Reading an Interface One Residue at a Time: A Minibinder Against a DUF5025 Domain

The target is a DUF5025 domain-containing protein from Bacteroidota.

Target sequence: MNKLKLIIVLSIAILFSSCSEDKDTEPIIQTGNGFNYKGSFYSVDKAFIKDFNIIDNESSKIAIVLSNVNPSRTTPKWGGVNYFYFAFEGTNVIEGTITPVPEYSIRENADFENFSILAGNTILRHNDPRVSNIAISSSVNIKSISIDEIDLDFEFTRPDGEIITGSYKGTYE

Starting binder: MSERERRREEARAFLRALAERWRERDPRVARLLEEIAEVVEKSPEKIKENLEFADEFTGEISLEYLRKILEKLRQ

Here is the predicted structure of the unmutated complex.
């Protein structure tokens, strides 16, 4: 039995998973459902996937929204909405990497009223009138998808060099 | 009124209301929504669901997507 090989594999896993009890003096990039930007973590614990086809099995826009709220229901207003949207052309969501990402919108502290996102701090948006809000690189990696859950991570880079990184693993609507 | 006619009329009413909401945000989007409302026959529920999601959850309604809908409806 190669116990040394097991120890090496276990050590590598520990290094990548961040010890919850070994709190250090420097913030660790948050690994939960959400995104990191400029040293802050913006949680998103709800996911929505929409296929925009109108004819079954045709390629169409597919959109994925991650947020900390469900904006379509009975709540008239929210503040502090965290929001990660991306879309691509396809017939379904499959494992793989999407790069560059054709459509996206990443916002923090957004306002939401009357079933619409009105305003908020735009970090990135694919058709933003300001070039500073258009990503110079973009990637979403869909690690797995099933009828019940999606597991993805992402990395976007702003023209000023700031990086947005995040992940979501959980159910979707 | 038949079930099919009811679904079509519901989608038409939704599209016109959505066009009114978008008129100040982007009149090109509003115009295309009105054009779709005039010709919607097939897939009325799906068109309504898709545009409701776009408006409510994404806040983005793409001109290219609306043109694609119109193209498919006019076939």
């Amino acid at each position: 039995m190669n116990k040394l090989k097991l120890i090496i594999v276990l050590s590598i896993a520990i290094l990548f998973s961040s010890c919850s009890e070994d709190k250090d003096t420097e913030p660790i990039i948050q690994t939960g459902n959400g995104f990191n930007y400029k040293g802050s973590f913006y949680s998103v614990d709800k996911a929505f996937i929409k296929d925009f086809n109108i004819i079954d099995n045709e390629s169409s826009k597919i959109a994925i929204v991650l947020s900390n709220v469900n904006p379509s229901r009975t709540t008239p207003k929210w503040g502090g909405v965290n929001y990660f949207y991306f879309a691509f052309e396809g017939t379904n969501v499959i494992e793989g990497t999407i790069t560059p990402v054709p459509e996206y919108s990443i916002r923090e502290n957004a306002d939401f009223e009357n079933f619409s996102i009105l305003a908020g701090n735009t970090i990135l948006r694919h058709n933003d009138p300001r070039v500073s809000n258009i990503a110079i690189s973009s990637s979403v990696n869909i690690k797995s998808i099933s009828i019940d859950e999606i597991d993805l991570d992402f990395e976007f880079t702003r023209p000023d060099g700031e990086i947005i990184t995040g992940s979501y693993k959980g159910t979707y609507e | 009124m038949s079930e099919r006619e009811r679904r079509r009329e519901e989608a038409r009413a939704f599209l016109r209301a959505l066009a009114e909401r978008w008129r100040e945000r982007d009149p090109r989007v509003a115009r295309l929504l009105e054009e779709i409302a005039e010709v919607v026959e097939k897939s009325p529920e799906k068109i309504k669901e898709n545009l409701e999601f776009a408006d409510e959850f994404t806040g983005e309604i793409s001109l290219e997507y609306l043109r694609k809908i119109l193209e498919k409806l006019r076939q």

Everything that follows is computed, the structures and the outcomes alike: a model's own judgement of each predicted interface sets the verdict, no assay has been run, and whether any of these designs really binds is unknown.

Variant 1. We begin with glutamine in place of Lys46, near the start of the binder's third helix. In the parent, which for now is the starting design, Lys46 hydrogen-bonds to the target's Asn53 and packs against Asn53 and Ile54, both in a loop. By the model, this variant is less likely to bind, and the parent stays. The prediction doesn't settle on a placement for the complex, so there are no new contacts to read. Glutamine is nearly as long as lysine but uncharged, so the missing positive charge may be what hurts.

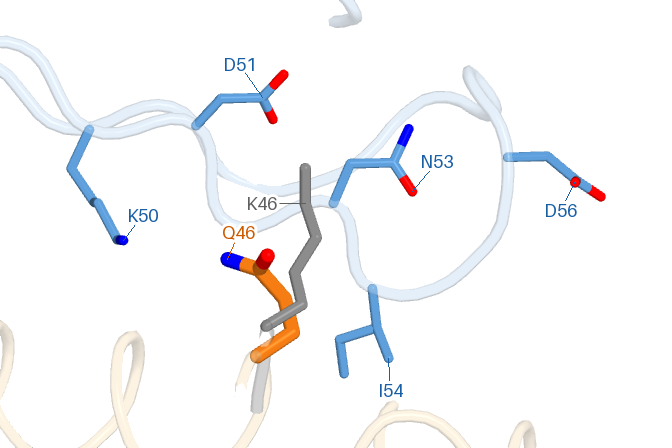
Glutamine in place of the binder's Lys46, with the old side chain in gray, the new one in orange, and target residues including Lys50, Asn53 and Ile54 in blue. Only one of the repeated predictions is pictured each time, with dashes for its possible hydrogen bonds; some don't hold up in repeat predictions, and the text doesn't count them.

Variant 2. Next comes tyrosine in place of Asn50, one helical turn further along. Asn50 is busy: its side chain hydrogen-bonds to the target's Lys50 and to the backbone of Phe52 and Asn53, and it packs on Lys50 and Phe52. The model rates the variant less likely to bind than the parent, which is kept. Tyr50 packs on the target's Phe52 and Lys61, but Asn50's hydrogen bonds are gone, and so is the one from the binder's Ser43 to the backbone of Ile54. A plausible reading is that added aromatic surface doesn't repay the lost polar contacts.

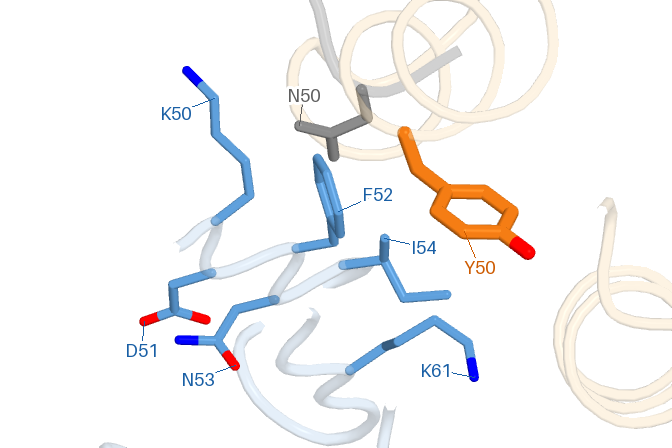
Tyrosine in place of the binder's Asn50, shown with target residues including Lys50, Phe52, Asn53 and Lys61.

Variant 3. Back to position 46, now with valine in place of Lys46. The parent is unchanged, so the same contacts are at stake: the hydrogen bond to the target's Asn53 and the packing on Asn53 and Ile54. Again the change makes binding less likely, by the model, and it is not carried forward. No reliable placement emerges. Valine is short and nonpolar, so it can offer neither lysine's charge nor its hydrogen bond, which probably matters beside a polar asparagine.

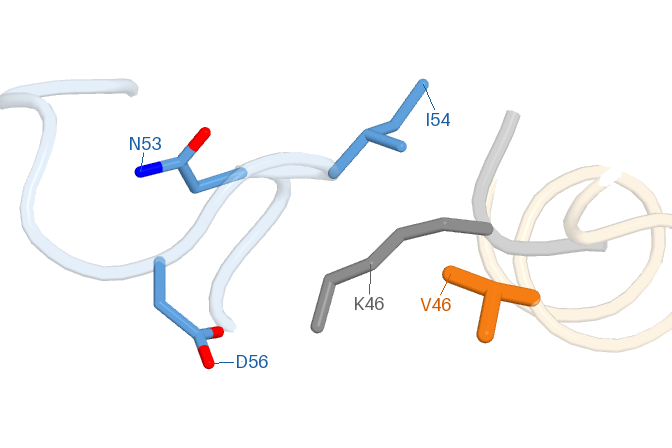
Valine in place of the binder's Lys46, shown with the target's Asn53, Ile54 and Asp56.

Variant 4. This variant puts tryptophan in place of Glu49, also on the third helix. Glu49 forms a salt bridge with the target's Lys50, at the end of a strand. Less likely to bind is the model's verdict, and the parent holds. The predicted complex is too uncertain to show what Trp49 touches. What we can say is that tryptophan has no negative charge to pair with Lys50, and that loss is a likely contributor.

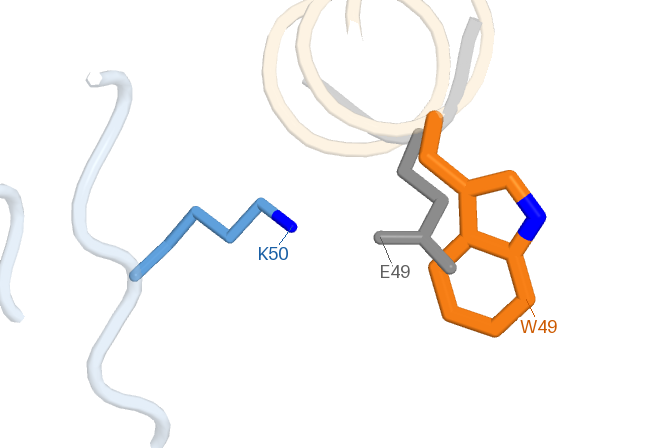
Tryptophan in place of the binder's Glu49, shown with the target's Lys50.

Variant 5. Here lysine takes the place of Asn50, the residue that hydrogen-bonds to the target's Lys50 and to the backbone of Phe52 and Asn53. The model considers this variant less likely to bind, so the parent remains. It gives no trustworthy pose for the new side chain. Lysine is longer and charged, and it probably can't reproduce the set of hydrogen bonds that the compact asparagine amide makes.

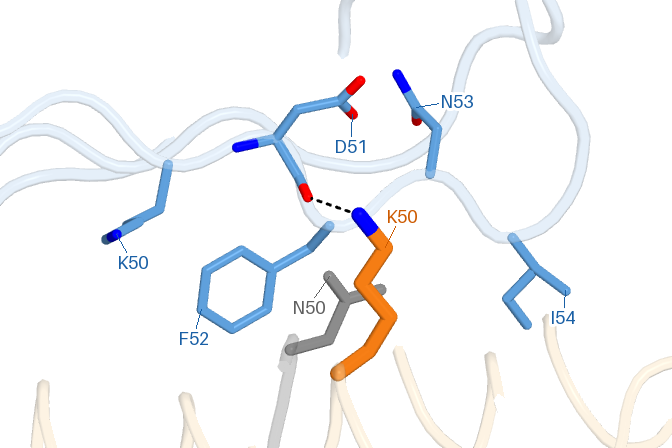
Lysine in place of the binder's Asn50, shown with target residues including Lys50, Phe52 and Asn53.

Variant 6. Now to the fourth helix, near the end of the chain, with aspartate in place of Lys72. Lys72 packs on the target's Ile54 and forms a salt bridge with Glu58, a loop residue. By the model, the variant is about as likely to bind as the parent, and the parent is retained. Asp72 packs on Ile54 and Ile55 but sits near Glu58, where two negative charges should repel. Meanwhile the binder's Lys68 gives up its salt bridge with the target's Glu89 and makes one with Glu58 instead, which may offset the cost.

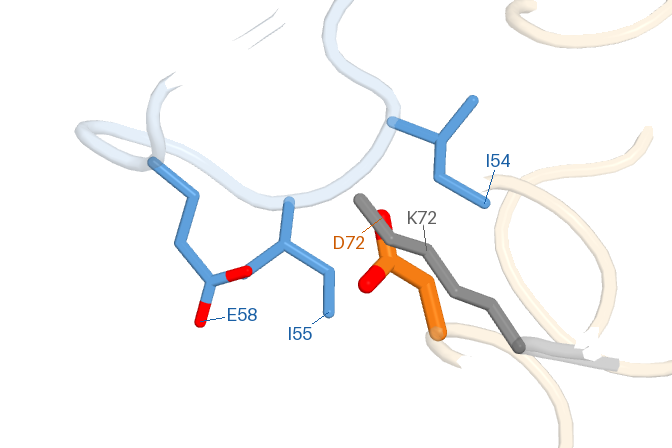
Aspartate in place of the binder's Lys72, shown with the target's Ile54, Ile55 and Glu58.

Variant 7. Position 50 again, this time with aspartate in place of Asn50. The two side chains are almost the same size, but an amide becomes a negative charge. At stake are the hydrogen bonds to the target's Lys50 and to the backbone of Phe52 and Asn53. The variant is less likely to bind, by the model, and is set aside. The pose is left unresolved. A negative charge might have been expected to suit Lys50, so the amide itself, which can both donate and accept hydrogen bonds, seems to be what counts.

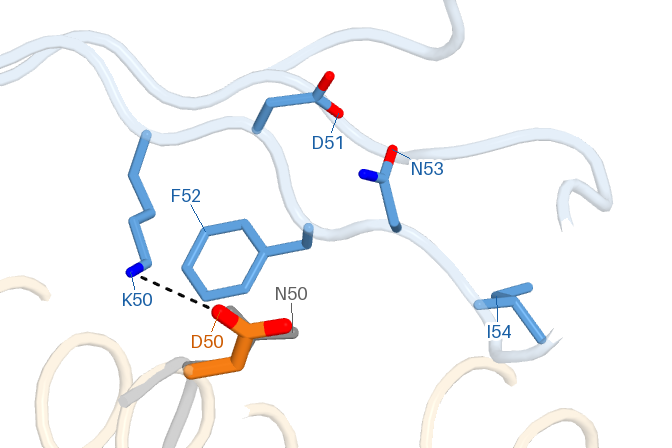
Aspartate in place of the binder's Asn50, shown with target residues including Lys50, Phe52 and Asn53.

Variant 8. Asparagine goes in place of Lys46, whose parent contacts are still the hydrogen bond to the target's Asn53 and packing on Asn53 and Ile54. Compared with the parent, this variant is less likely to bind in the model's view, and the parent carries on. Once more the complex isn't placed with any confidence. Asparagine is polar, but it is shorter than lysine and uncharged, so polarity alone is probably not enough here.

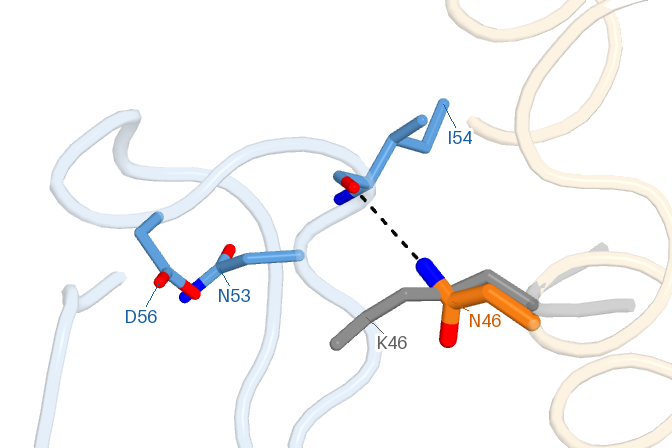
Asparagine in place of the binder's Lys46, shown with the target's Asn53, Ile54 and Asp56.

Variant 9. At the far end of the third helix, isoleucine takes the place of Thr58. Thr58 packs on the target's Val65 and Tyr85, both on strands, and its backbone hydrogen-bonds to Tyr83. The model now finds binding much more likely, so this change is carried forward and the design with Ile58 becomes the parent. Ile58 packs on Phe52 and Tyr85 and keeps the backbone hydrogen bond to Tyr83. The larger, fully nonpolar side chain likely suits these aromatic neighbors better than threonine does.

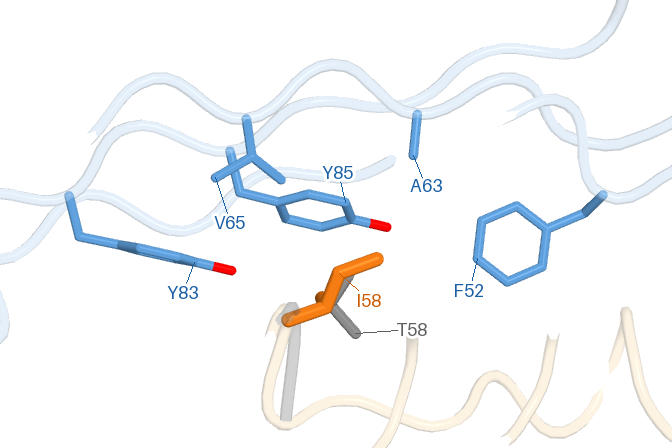
Isoleucine in place of the binder's Thr58, shown with target residues including Phe52, Val65, Tyr83 and Tyr85.

Variant 10. Tyrosine in place of Asn50 returns, now alongside Ile58. Asn50 still hydrogen-bonds to the target's Lys50 and to the backbone of Phe52 and Asn53, and packs on Phe52. This time the variant is much less likely to bind than its parent, by the model, and the parent stands. Tyr50 packs on Phe52, Ile54 and Lys61, yet Asn50's hydrogen bonds disappear and Ile58 loses its packing on Phe52. As before, extra packing seems a poor substitute for those hydrogen bonds.

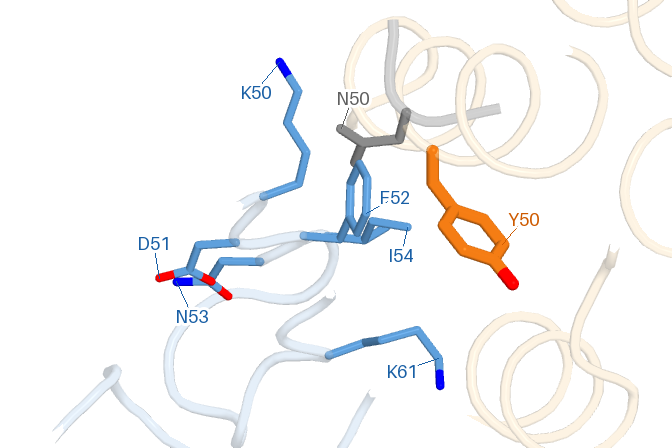
Tyrosine in place of the binder's Asn50, in the parent carrying Ile58, shown with target residues including Phe52, Asn53, Ile54 and Lys61.

Variant 11. Proline replaces Lys72, which packs on the target's Ile54 and pairs with Glu58. Binding becomes much less likely, by the model, and the change is dropped. Pro72 makes no lasting contact with the target, and the hydrogen bonds from the binder's Ser43 to the backbone of Ile54 and from Asn50 to the backbone of Asn53 are lost as well. Aspartate at this position left the prediction about level, so the lost lysine charge is a weak explanation; proline's poor fit within a helix is a likelier one.

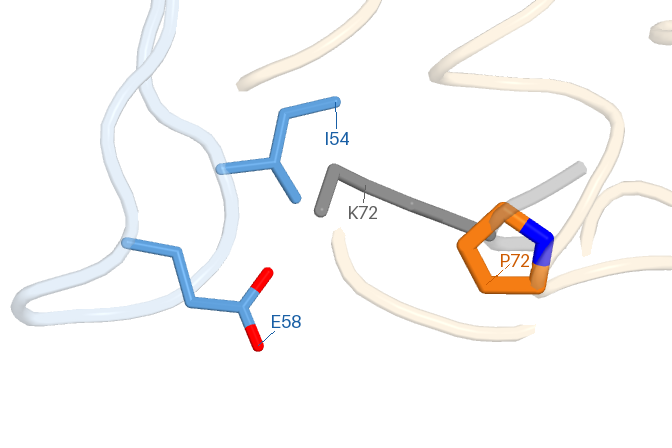
Proline in place of the binder's Lys72, shown with the target's Ile54 and Glu58.

Variant 12. On the same helix, glycine stands in place of Ile69, which packs on the target's Ile54. The model calls this variant much less likely to bind, and the parent is kept. Gly69 has only slight contact with Ile55, and the packing of the binder's Lys46 on Ile54 goes too. Glycine has no side chain to bury, so losing the greasy contact with Ile54 is the probable cause.

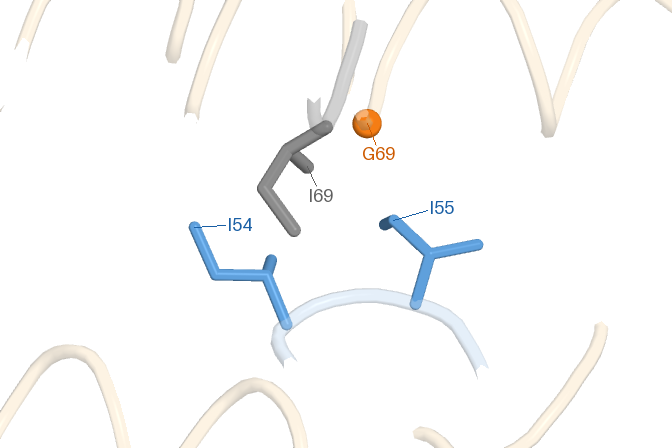
Glycine in place of the binder's Ile69, shown with the target's Ile54 and Ile55.

Variant 13. Next is lysine in place of Phe57, beside Ile58. Phe57 packs on the target's Phe48, Val65 and Pro71, and its backbone hydrogen-bonds to Tyr83. By the model, the variant is more likely to bind, so Lys57 joins Ile58 in the new parent. Lys57 still packs on Phe48 and Pro71 and keeps the backbone hydrogen bond. Elsewhere, the binder's Lys46 gains hydrogen bonds to Asn53 and to the backbone of Asp51, while other polar contacts are lost. The contacts don't clearly explain the gain, though lysine's long carbon chain can account for the packing that remains.

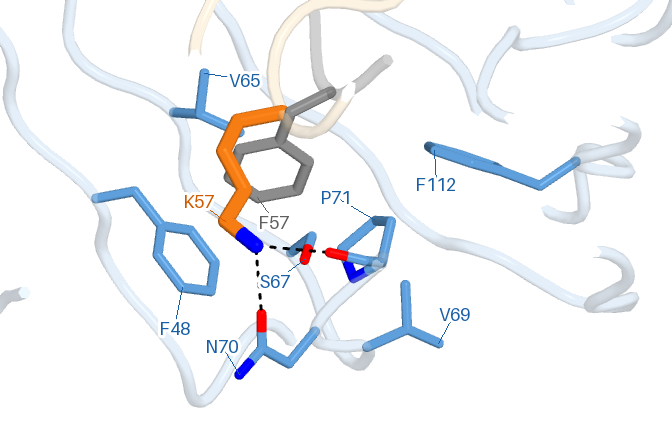
Lysine in place of the binder's Phe57, shown with target residues including Phe48, Val65 and Pro71.

Variant 14. Phenylalanine replaces Tyr65 on the fourth helix, a change that removes a single hydroxyl. Tyr65 packs on the target's Phe52 and hydrogen-bonds to that residue's backbone. The variant is less likely to bind than the parent, the model suggests, and Tyr65 stays. Phe65 still packs on Phe52, but the hydrogen bond is gone, and that is the simplest explanation.

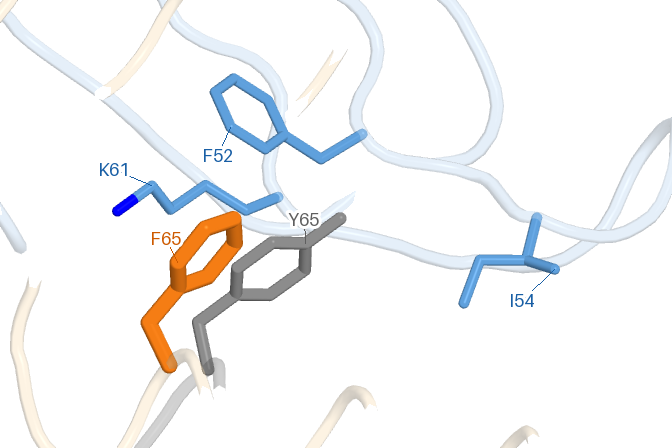
Phenylalanine in place of the binder's Tyr65, shown with the target's Phe52, Ile54 and Lys61.

Variant 15. In the middle of the third helix, lysine takes the place of Phe53, which packs on the target's Phe48, Ile49, Lys50, Phe52 and Val65. Such a variant is much less likely to bind, by the model, and the parent is unchanged. The binder shifts on the target, and Lys53 packs only on Lys50. A charged side chain is probably ill suited to this largely nonpolar patch, all the more so with a lysine nearby.

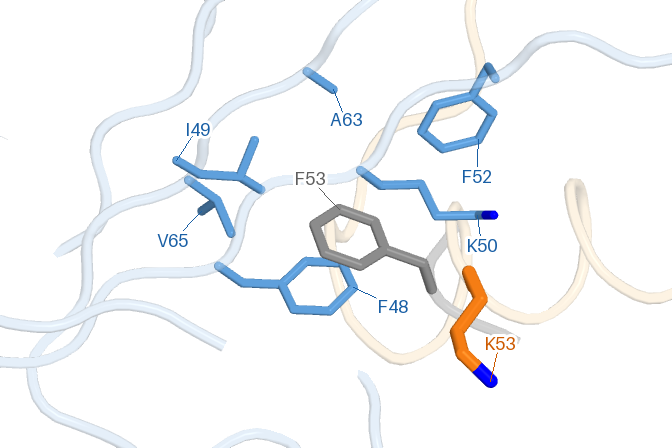
Lysine in place of the binder's Phe53, shown with target residues including Phe48, Lys50, Phe52 and Val65.

Variant 16. Arginine replaces Glu52, a neighbor on the same helix that has no steady contact with the target. The model sees binding as about equally likely, and the parent is retained. Arg52 finds no steady partner either. The binder's Lys46 loses its hydrogen bond to the backbone of Asp51, apparently at little cost. With no firm contact before or after, even a reversed charge seems to matter little.

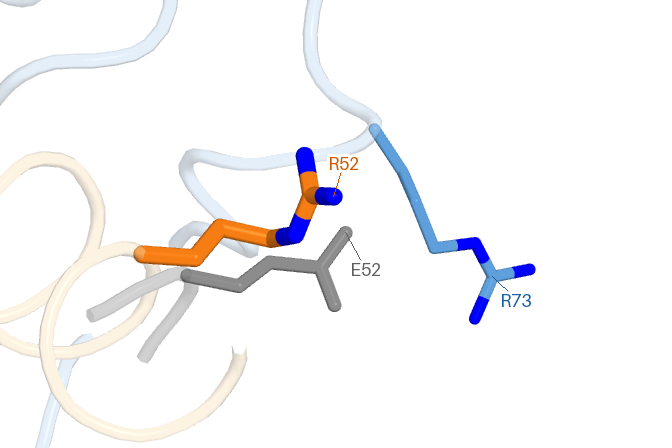
Arginine in place of the binder's Glu52, shown with the target's Arg73.

Variant 17. Finally, valine takes the place of Phe53, again testing the packing on the target's Phe48, Ile49, Lys50, Phe52 and Val65. The model makes this variant much less likely to bind, and the parent survives. The binder shifts once more; Val53 packs on Phe48 and Lys50 only. Valine is nonpolar but much smaller than phenylalanine, so size seems to matter here as well as greasiness.

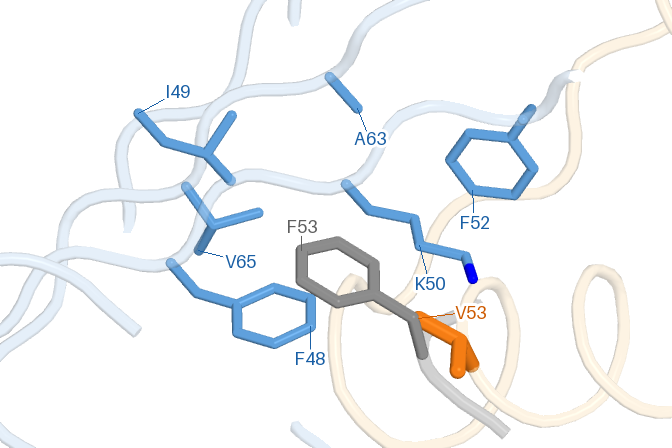
Valine in place of the binder's Phe53, shown with target residues including Phe48, Ile49, Phe52 and Val65.

The best design overall is therefore the parent from variant 13. It carries two changes, isoleucine in place of Thr58 and lysine in place of Phe57, and the model rates it much more likely to bind than the starting design.

Final binder: MSERERRREEARAFLRALAERWRERDPRVARLLEEIAEVVEKSPEKIKENLEFADEKIGEISLEYLRKILEKLRQ

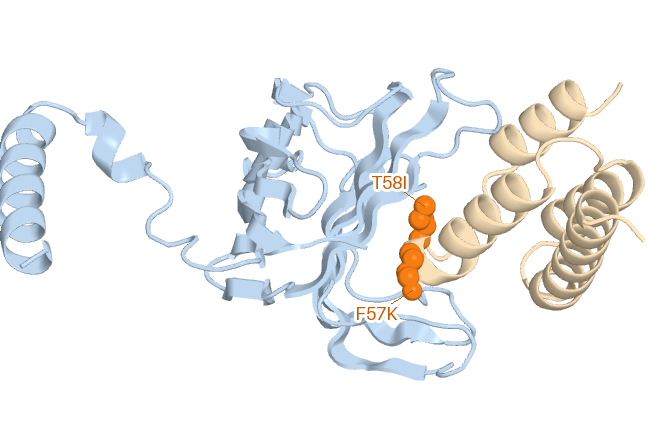
The whole final complex, with the target in pale blue, the binder in pale orange, and the side chains that differ from the start as orange spheres.

What does this target want from a binder? The predictions favor a third helix that mixes greasy and polar side chains in fixed places. Position 53 wants a large aromatic, since both lysine and valine fare much worse against the target's Phe48, Phe52 and Val65. Position 58 favors isoleucine over threonine beside Phe52 and Tyr85. Position 50 wants asparagine: tyrosine, lysine and aspartate all fall short near the backbone of Phe52 and Asn53. Position 46 wants lysine, as no uncharged replacement holds up. Glutamate at 49 suits the target's Lys50, though only tryptophan was tried against it.

On the fourth helix, keep tyrosine at 65 for both its ring and its hydroxyl, and a greasy side chain at 69 facing Ile54, where glycine is the only alternative tested. Position 72 seems to tolerate lysine or aspartate, but proline is best avoided. Position 52 looks free to vary. Lysine at 57 is favored over phenylalanine, but it was tested only with Ile58 present, and its benefit remains unexplained.